# Fitting a nanobody to a Bacteroidales acyl carrier protein

A surface that mixes exposed aromatic rings with carboxylates poses a chemical problem: the rings favor nonpolar cover, while the acids need water or polar partners. This site on an acyl carrier protein from Bacteroidales presented both, spread over helices and loops. Every structure and every effect on binding described here came from calculation rather than experiment.

Target sequence: MNIQEQIKQIVAECLELDVNTLDCDQDFFDMDGYDSMRSVMILSKIEDTFDVIVPEEDIFDITNINQWVAEIEKIKG

Starting nanobody sequence: QVQLVESGGGLVQAGGSLRLSCAASGITSRIIITGWYRQAPGKERELVAGINTAVNLIYYADSVKGRFTISRDNAKNTVYLQMNSLKPEDTAVYYCAARLRGSGTEYYWGQGTQVTVSS

Predicted starting complex, target first:
């Protein structure tokens, strides 16, 4: 499973959405079920899944799934 | 679609304080990221503080933590940067920047306001 598919699955599970309905360029703020607790769950699950710690300065620019994908690709390098 | 105007810069002695304002107009309801950046002569522009509501983050650079505070007044569509305990190394042009929903990675930028901290 590639990085995008892994992140899609994480977001779908945390928001209780159907993974097949996710738009990877949609801002998280516009997704059903998104709130401050769910944003913390998503970050925690991404860091656990990829065994990384993501710097806050890099998180600052992230608003959608594809931007998370780009960040993880950068870290894994 | 969005215009940003910074104000509040000026000359201040080390140890002093300034409060910068970033007034937004246009389609301000679509703003999801607002940040303060600074650029000193001969250096790269750097993010100082910001608010990203999409991932529920308030960010501060290590060099300003404990001295600077970002805040937002939604009724005025204005973001503030309270800068305390200013140091000569804080001297820079400070820019307000915002990103809107659905704009990809593109930011709108203000024209900047000069902050000069004398020793």
């Amino acid at each position: 499973m590639n990085i995008q598919e892994q992140i899609k699955q994480i977001v779908a599970e945390c928001l209780e959405l159907d993974v097949n309905t996710l738009d990877c360029d949609q801002d998280f703020f516009d997704m059903d079920g998104y709130d401050s607790m769910r944003s913390v769950m998503i970050l925690s699950k991404i860091e656990d899944t990829f065994d990384v710690i993501v710097p806050e300065e890099d998180i600052f620019d992230i608003t959608n799934i594809n931007q998370w994908v780009a960040e993880i690709e950068k870290i894994k390098g | 679609q969005v215009q940003l105007v910074e104000s509040g810069g000026g000359l201040v002695q080390a140890g002093g304080s300034l409060r910068l304002s970033c007034a937004a107009s246009g389609i301000t309801s679509r703003i999801i990221i607002t940040g303060w950046y600074r650029q000193a002569p001969g250096k790269e522009r750097e993010l100082v503080a910001g608010i990203n509501t999409a991932v529920n983050l308030i960010y501060y650079a290590d060099s300003v933590k404990g001295r600077f505070t970002i805040s937002r007044d939604n009724a005025k569509n204005t973001v503030y940067l309270q800068m305390n305990s200013l140091k000569p190394e804080d001297t820079a042009v400070y820019y307000c920047a915002a990103r809107l929903r659905g704009s990809g990675t593109e930011y709108y930028w203000g024209q900047g306001t000069q902050v000069t901290v004398s020793s």

Residues are numbered sequentially along each chain, not by an antibody convention. Each variant was built on the best design so far, the incumbent, and compared with it.

## T53L

The CDR2 substitution T53L was predicted to bind better than the starting design. Threonine had only grazed target F29, whereas leucine packed against the ring, probably because its longer, nonpolar side chain could cover more of it. This variant became the incumbent.

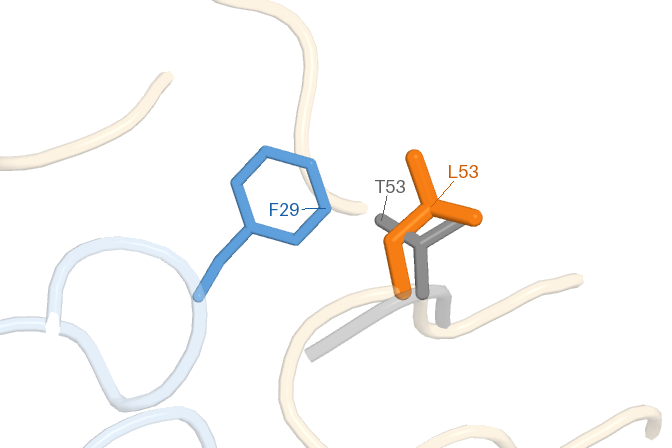
T53L beside target F29, with the old side chain in gray, the new one in orange and the target in blue. Dashes in these pictures mark polar contacts in a single prediction; the text goes by what most predictions agree on, which may be fewer bonds.

## N56P+L57T

Predicted binding was greatly reduced by N56P+L57T. In the incumbent's CDR2, N56 rested on target S36, and L57 lay against target E56, I59 and F60. The variant could not be placed reliably on the target. Shortening the leucine may have removed useful hydrophobic cover, but the effects of the substitutions could not be separated.

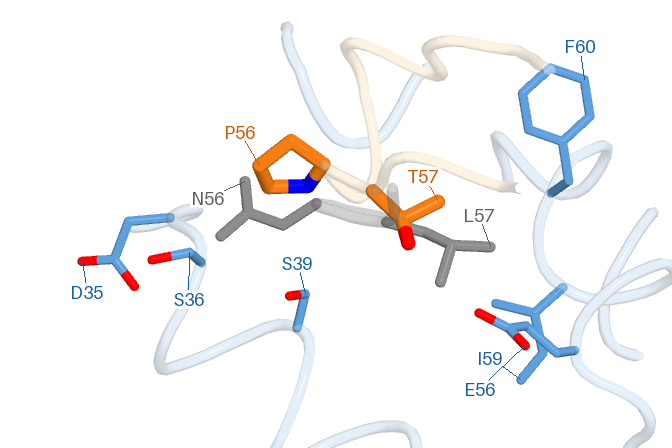
N56P+L57T with target D35, S36, S39, E56, I59 and F60.

## N56A+G102K

N56A+G102K underperformed badly in silico. Alanine removed the amide of the residue next to target S36, while lysine replaced a CDR3 glycine whose backbone hydrogen-bonded to target D27. No dependable complex emerged to show which change mattered more.

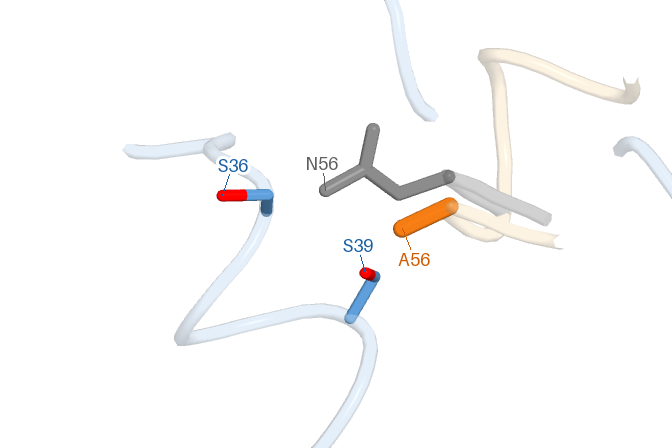
N56A near target S36 and S39.

## I33V

I33V, in CDR1, was predicted to bind worse. Isoleucine had reached target F60, D61 and T63, but valine met only F60. These side chains differ by a single methylene group, so the position appeared to need reach as well as hydrophobicity.

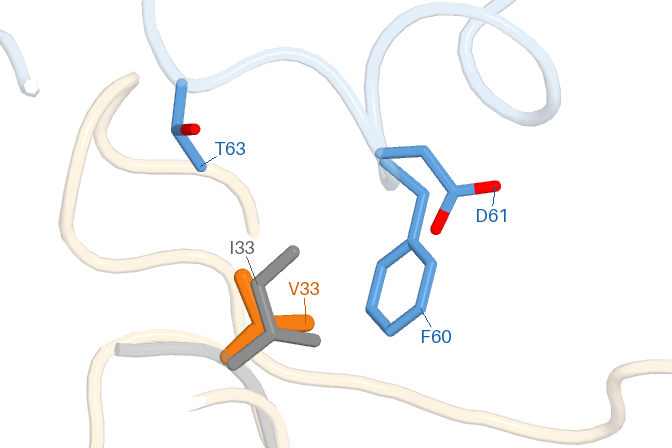
I33V with target F60, D61 and T63.

## G35V

With G35V, predicted binding fell sharply. This CDR1 glycine lay at the edge of contact with target F60, and the valine variant had no convincing bound arrangement. A branched side chain may have crowded the ring or disturbed the nanobody's own packing.

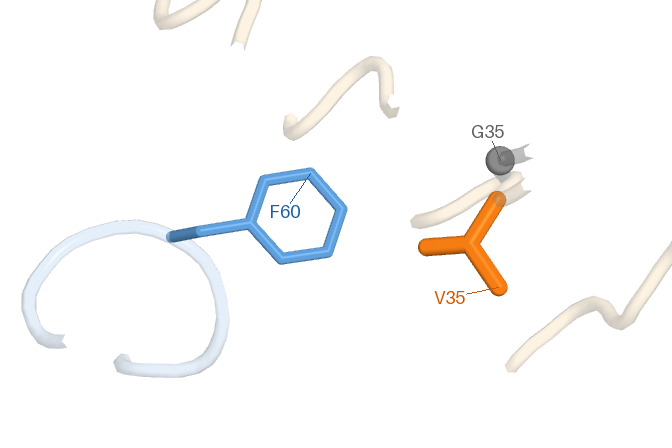
G35V beside target F60.

## L57K+G102S

The L57K+G102S variant underperformed the incumbent in silico. Lysine formed a salt bridge with target E56 but gave up leucine's packing against target I59 and F60. S102 kept the backbone hydrogen bond to target D27. Elsewhere, binder Y59 gained contact with target F60, and binder R99 lost its hydrogen bond to target Q67. An ion pair was plausibly poor compensation for nonpolar packing, although serine may also have contributed.

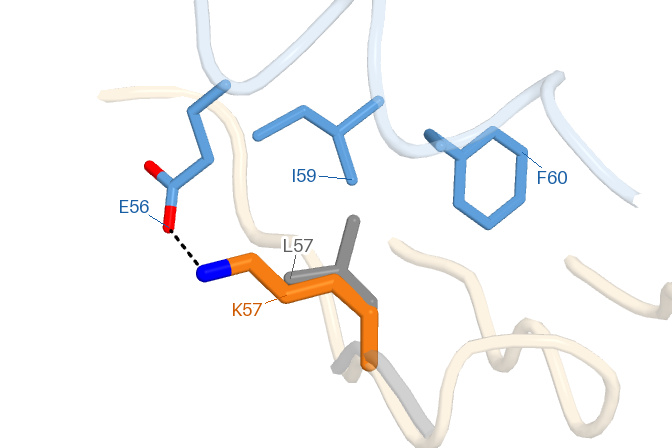
L57K with target E56, I59 and F60.

## N56P+R101G

N56P+R101G reduced predicted binding. In CDR3, R101 had packed against target F29 and formed a salt bridge with target D30; glycine merely brushed target D27. P56 still met target S36. Binder V55 gained a backbone hydrogen bond to target S39 but left target F28, and binder L53 lost contact with F29. Uncovering these rings may have outweighed the new bond.

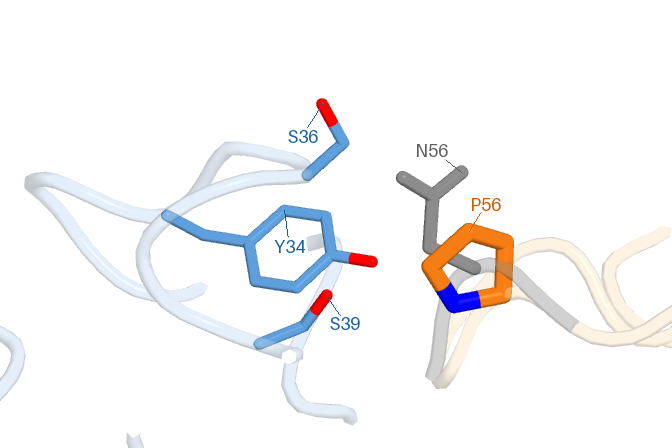
N56P near target Y34, S36 and S39.

## Y59R

Y59R was predicted to bind far worse. The CDR2 tyrosine had lain against target E56 and E57, and no credible complex was obtained with arginine. Although a positive charge might seem suited to glutamates, the result suggested that the flat ring's fit mattered more here.

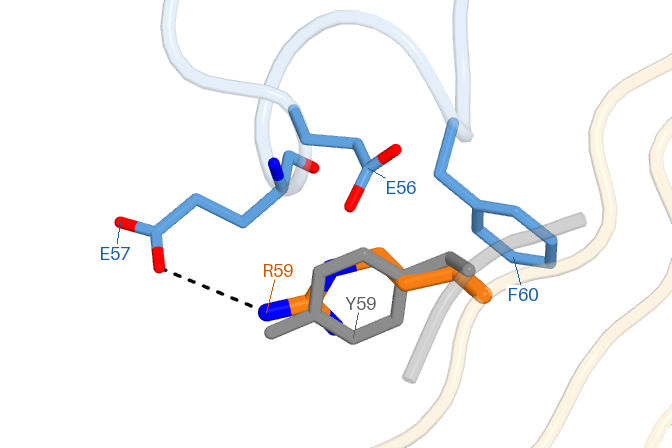
Y59R with target E56, E57 and F60.

## N56P+G102D

N56P+G102D underperformed in silico. D102 preserved the backbone hydrogen bond to target D27 but brought a negative charge close to target D27 and D30, making repulsion a likely cost. P56 stayed against target S36. As in N56P+R101G, binder V55 traded packing on target F28 for a backbone hydrogen bond to target S39, and binder L53 left target F29. Aspartate therefore could not take all the blame.

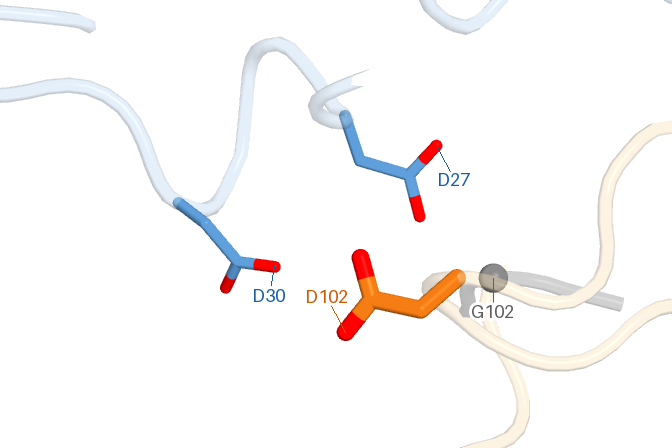
G102D near target D27 and D30.

## Y107D

Predicted binding was reduced by Y107D. The CDR3 tyrosine had hydrogen-bonded to target D61, whereas the shorter, negatively charged aspartate made no lasting contact. Binder R99 gained a salt bridge with D61 but lost its hydrogen bonds to target T63 and Q67, so the cost seemed to spread through the polar network.

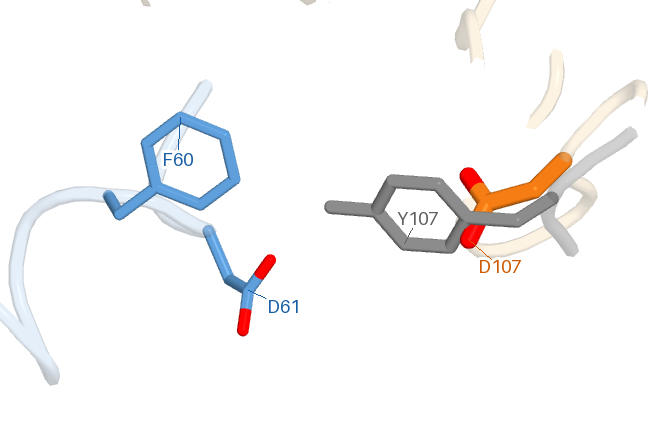
Y107D with target F60 and D61.

## N56P+R101S

N56P+R101S outperformed the incumbent in silico and replaced it, joining T53L. Serine exchanged arginine's salt bridge and ring contact for hydrogen bonds to target D27 and D30, while proline packed against target S39 and V40 instead of S36. Binder R30 now met target F29. Binder A54 took over from V55 against target F28 and lost its backbone hydrogen bond to target Y34.

This variant differed from N56P+R101G only at position 101, which pointed to the value of a small hydroxyl group beside the target's aspartates.

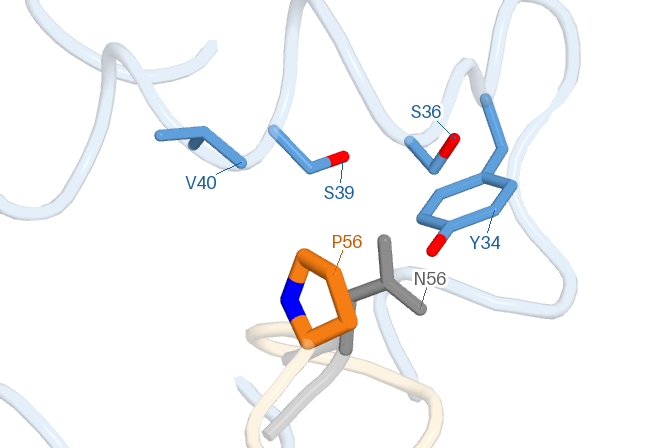
N56P with target Y34, S36, S39 and V40.

## T34Q+A54M

T34Q+A54M was predicted to bind much worse than the new incumbent. Binder T34 had made only glancing contact with target F60, while A54 sat against target F28 and T63. Both replacements were larger, so crowding was plausible, but there was no trustworthy bound structure to confirm it.

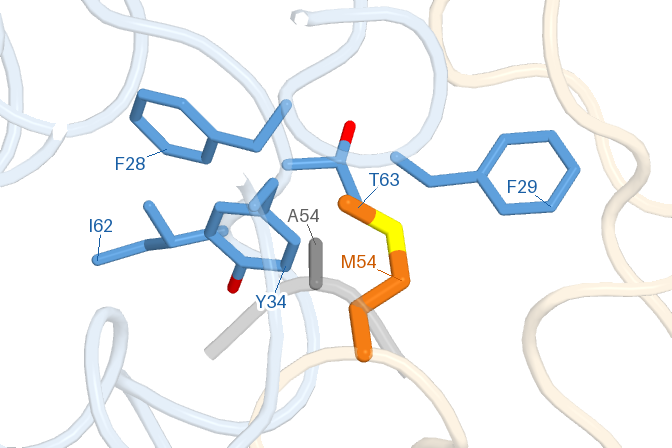
A54M among target F28, F29, Y34, I62 and T63.

## N52S+Y59M

N52S+Y59M caused a large drop in predicted binding. In CDR2, N52 had hydrogen-bonded to the backbone of target F60 and I62 and packed against F60, while Y59 touched target E56, E57 and F60. The variant's placement was uncertain. Serine may have been too short to span the backbone groups, or flexible methionine a poor substitute for a ring.

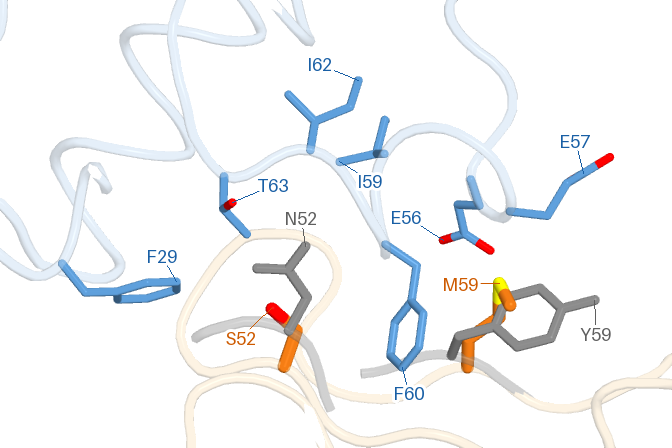
N52S+Y59M with target F29, E56, E57, I59, F60, I62 and T63.

## I32L+L57S

In silico, I32L+L57S underperformed by a wide margin. Binder I32 had contacted target D27, F29 and T63, and L57 had covered target E56, I59 and F60. No reliable complex was found. The loss agreed with the earlier polar replacements of L57, although altered branching at position 32 could also have mattered.

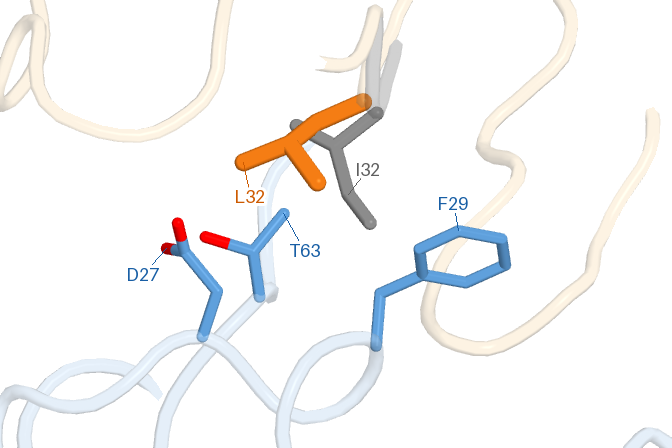
I32L beside target D27, F29 and T63.

## P56N

P56N, which restored the starting residue, improved predicted binding. Asparagine returned to target S36, giving up proline's contacts with target S39 and V40. That exchange alone did not explain the gain; a less constrained CDR2 backbone was one possibility. The variant became the incumbent, carrying T53L+R101S. It also showed that the earlier predicted gain from N56P+R101S had come from the serine, despite the proline.

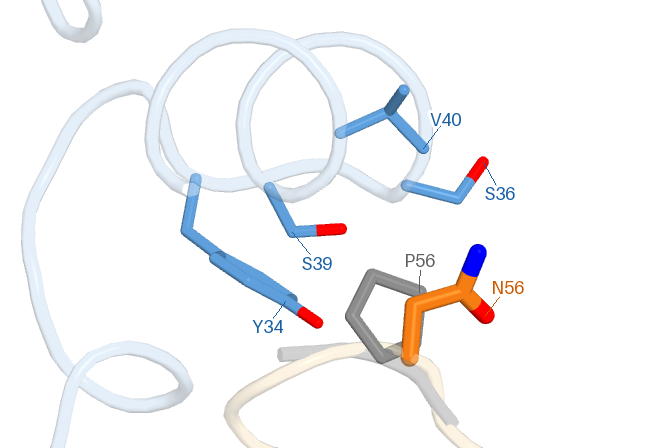
P56N with target Y34, S36, S39 and V40.

## S101T

The S101T variant was predicted to bind far worse. Threonine packed against target F29 and D30 but lacked serine's hydrogen bonds to D27 and D30. Binder I32 gained contact with target D27, while binder R99 lost its hydrogen bond to target Q67. The added methyl group probably kept the hydroxyl from facing the carboxylates, a large penalty for a conservative change.

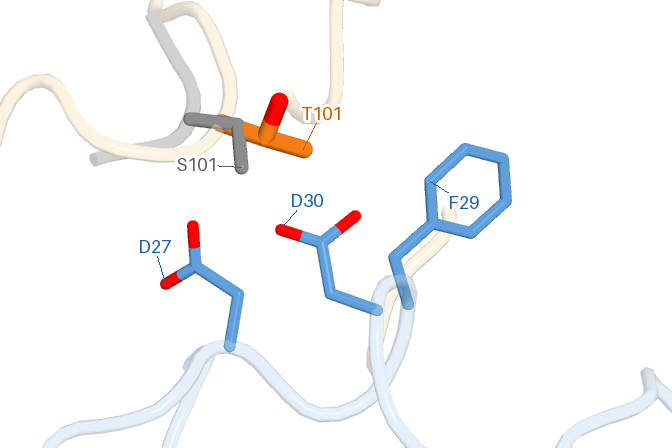
S101T near target D27, F29 and D30.

## I32G+N52Q

Predicted binding was severely reduced with I32G+N52Q. Glycine removed the side chain that had touched target F29 and T63, and glutamine lengthened the one that had bonded to the backbone of target F60 and I62. Either could have spoiled the fit, and the bound arrangement was too uncertain to distinguish them.

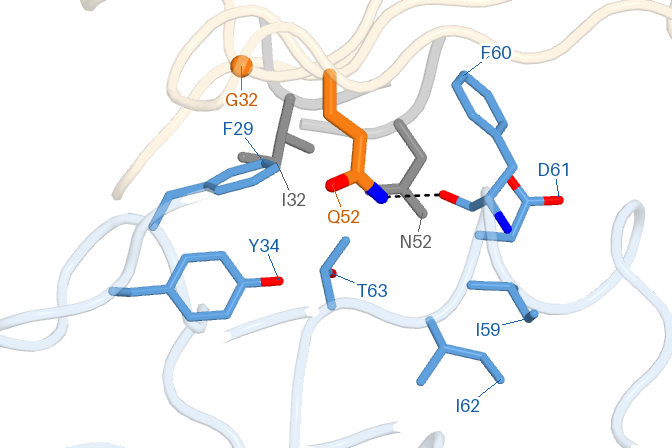
I32G+N52Q with target F29, Y34, I59, F60, D61, I62 and T63.

## R30I

R30I left predicted binding essentially unchanged, and the incumbent was retained. Both residues at this CDR1 position packed against target F29, but only arginine formed a salt bridge with target D30. That ion pair apparently added little, or isoleucine's nonpolar contact offset its loss.

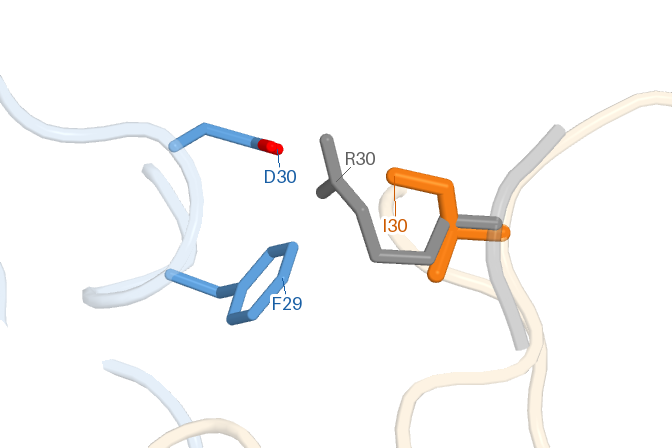
R30I beside target F29 and D30.

## The resulting design

The best design of the series carried T53L+R101S. It was predicted to bind far better than the start, with moderate confidence in its modelled interface.

Final nanobody sequence: QVQLVESGGGLVQAGGSLRLSCAASGITSRIIITGWYRQAPGKERELVAGINLAVNLIYYADSVKGRFTISRDNAKNTVYLQMNSLKPEDTAVYYCAARLSGSGTEYYWGQGTQVTVSS

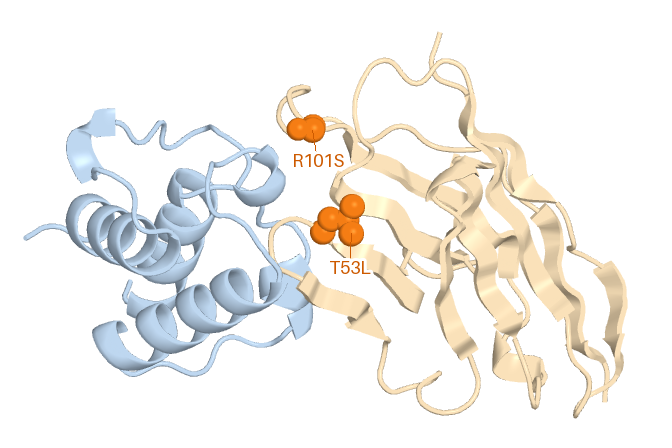
The whole final complex, with the target in pale blue, the nanobody in pale orange and the side chains of T53L+R101S as orange spheres.

## What this target wants from a binder

The predictions favored nonpolar side chains with enough reach to cover the target's hydrophobic patches: L53 on target F29, I33 across target F60, D61 and T63, and L57 on target I59 and F60. Every variant with a polar residue at position 57 fared worse, though each carried another substitution. Binder I32, L47, A54 and V55 completed the modelled packing.

Among polar residues, the predictions favored well-placed hydrogen bonds over simple charge matching. Serine at position 101 suited target D27 and D30 better than arginine, glycine or threonine. Y107 and R99 bonded to the region around target D61, and N52 to the adjacent target backbone, although R99 was never varied and N52 never alone. Tyrosine was preferred to arginine at position 59, even beside glutamates, and asparagine to proline at position 56.

The changes to avoid were added bulk at binder G35 or S101, a shorter side chain at I33 and aspartate at position 107. Paired substitutions also cast doubt on an acid at position 102 and on larger residues at positions 34 and 54.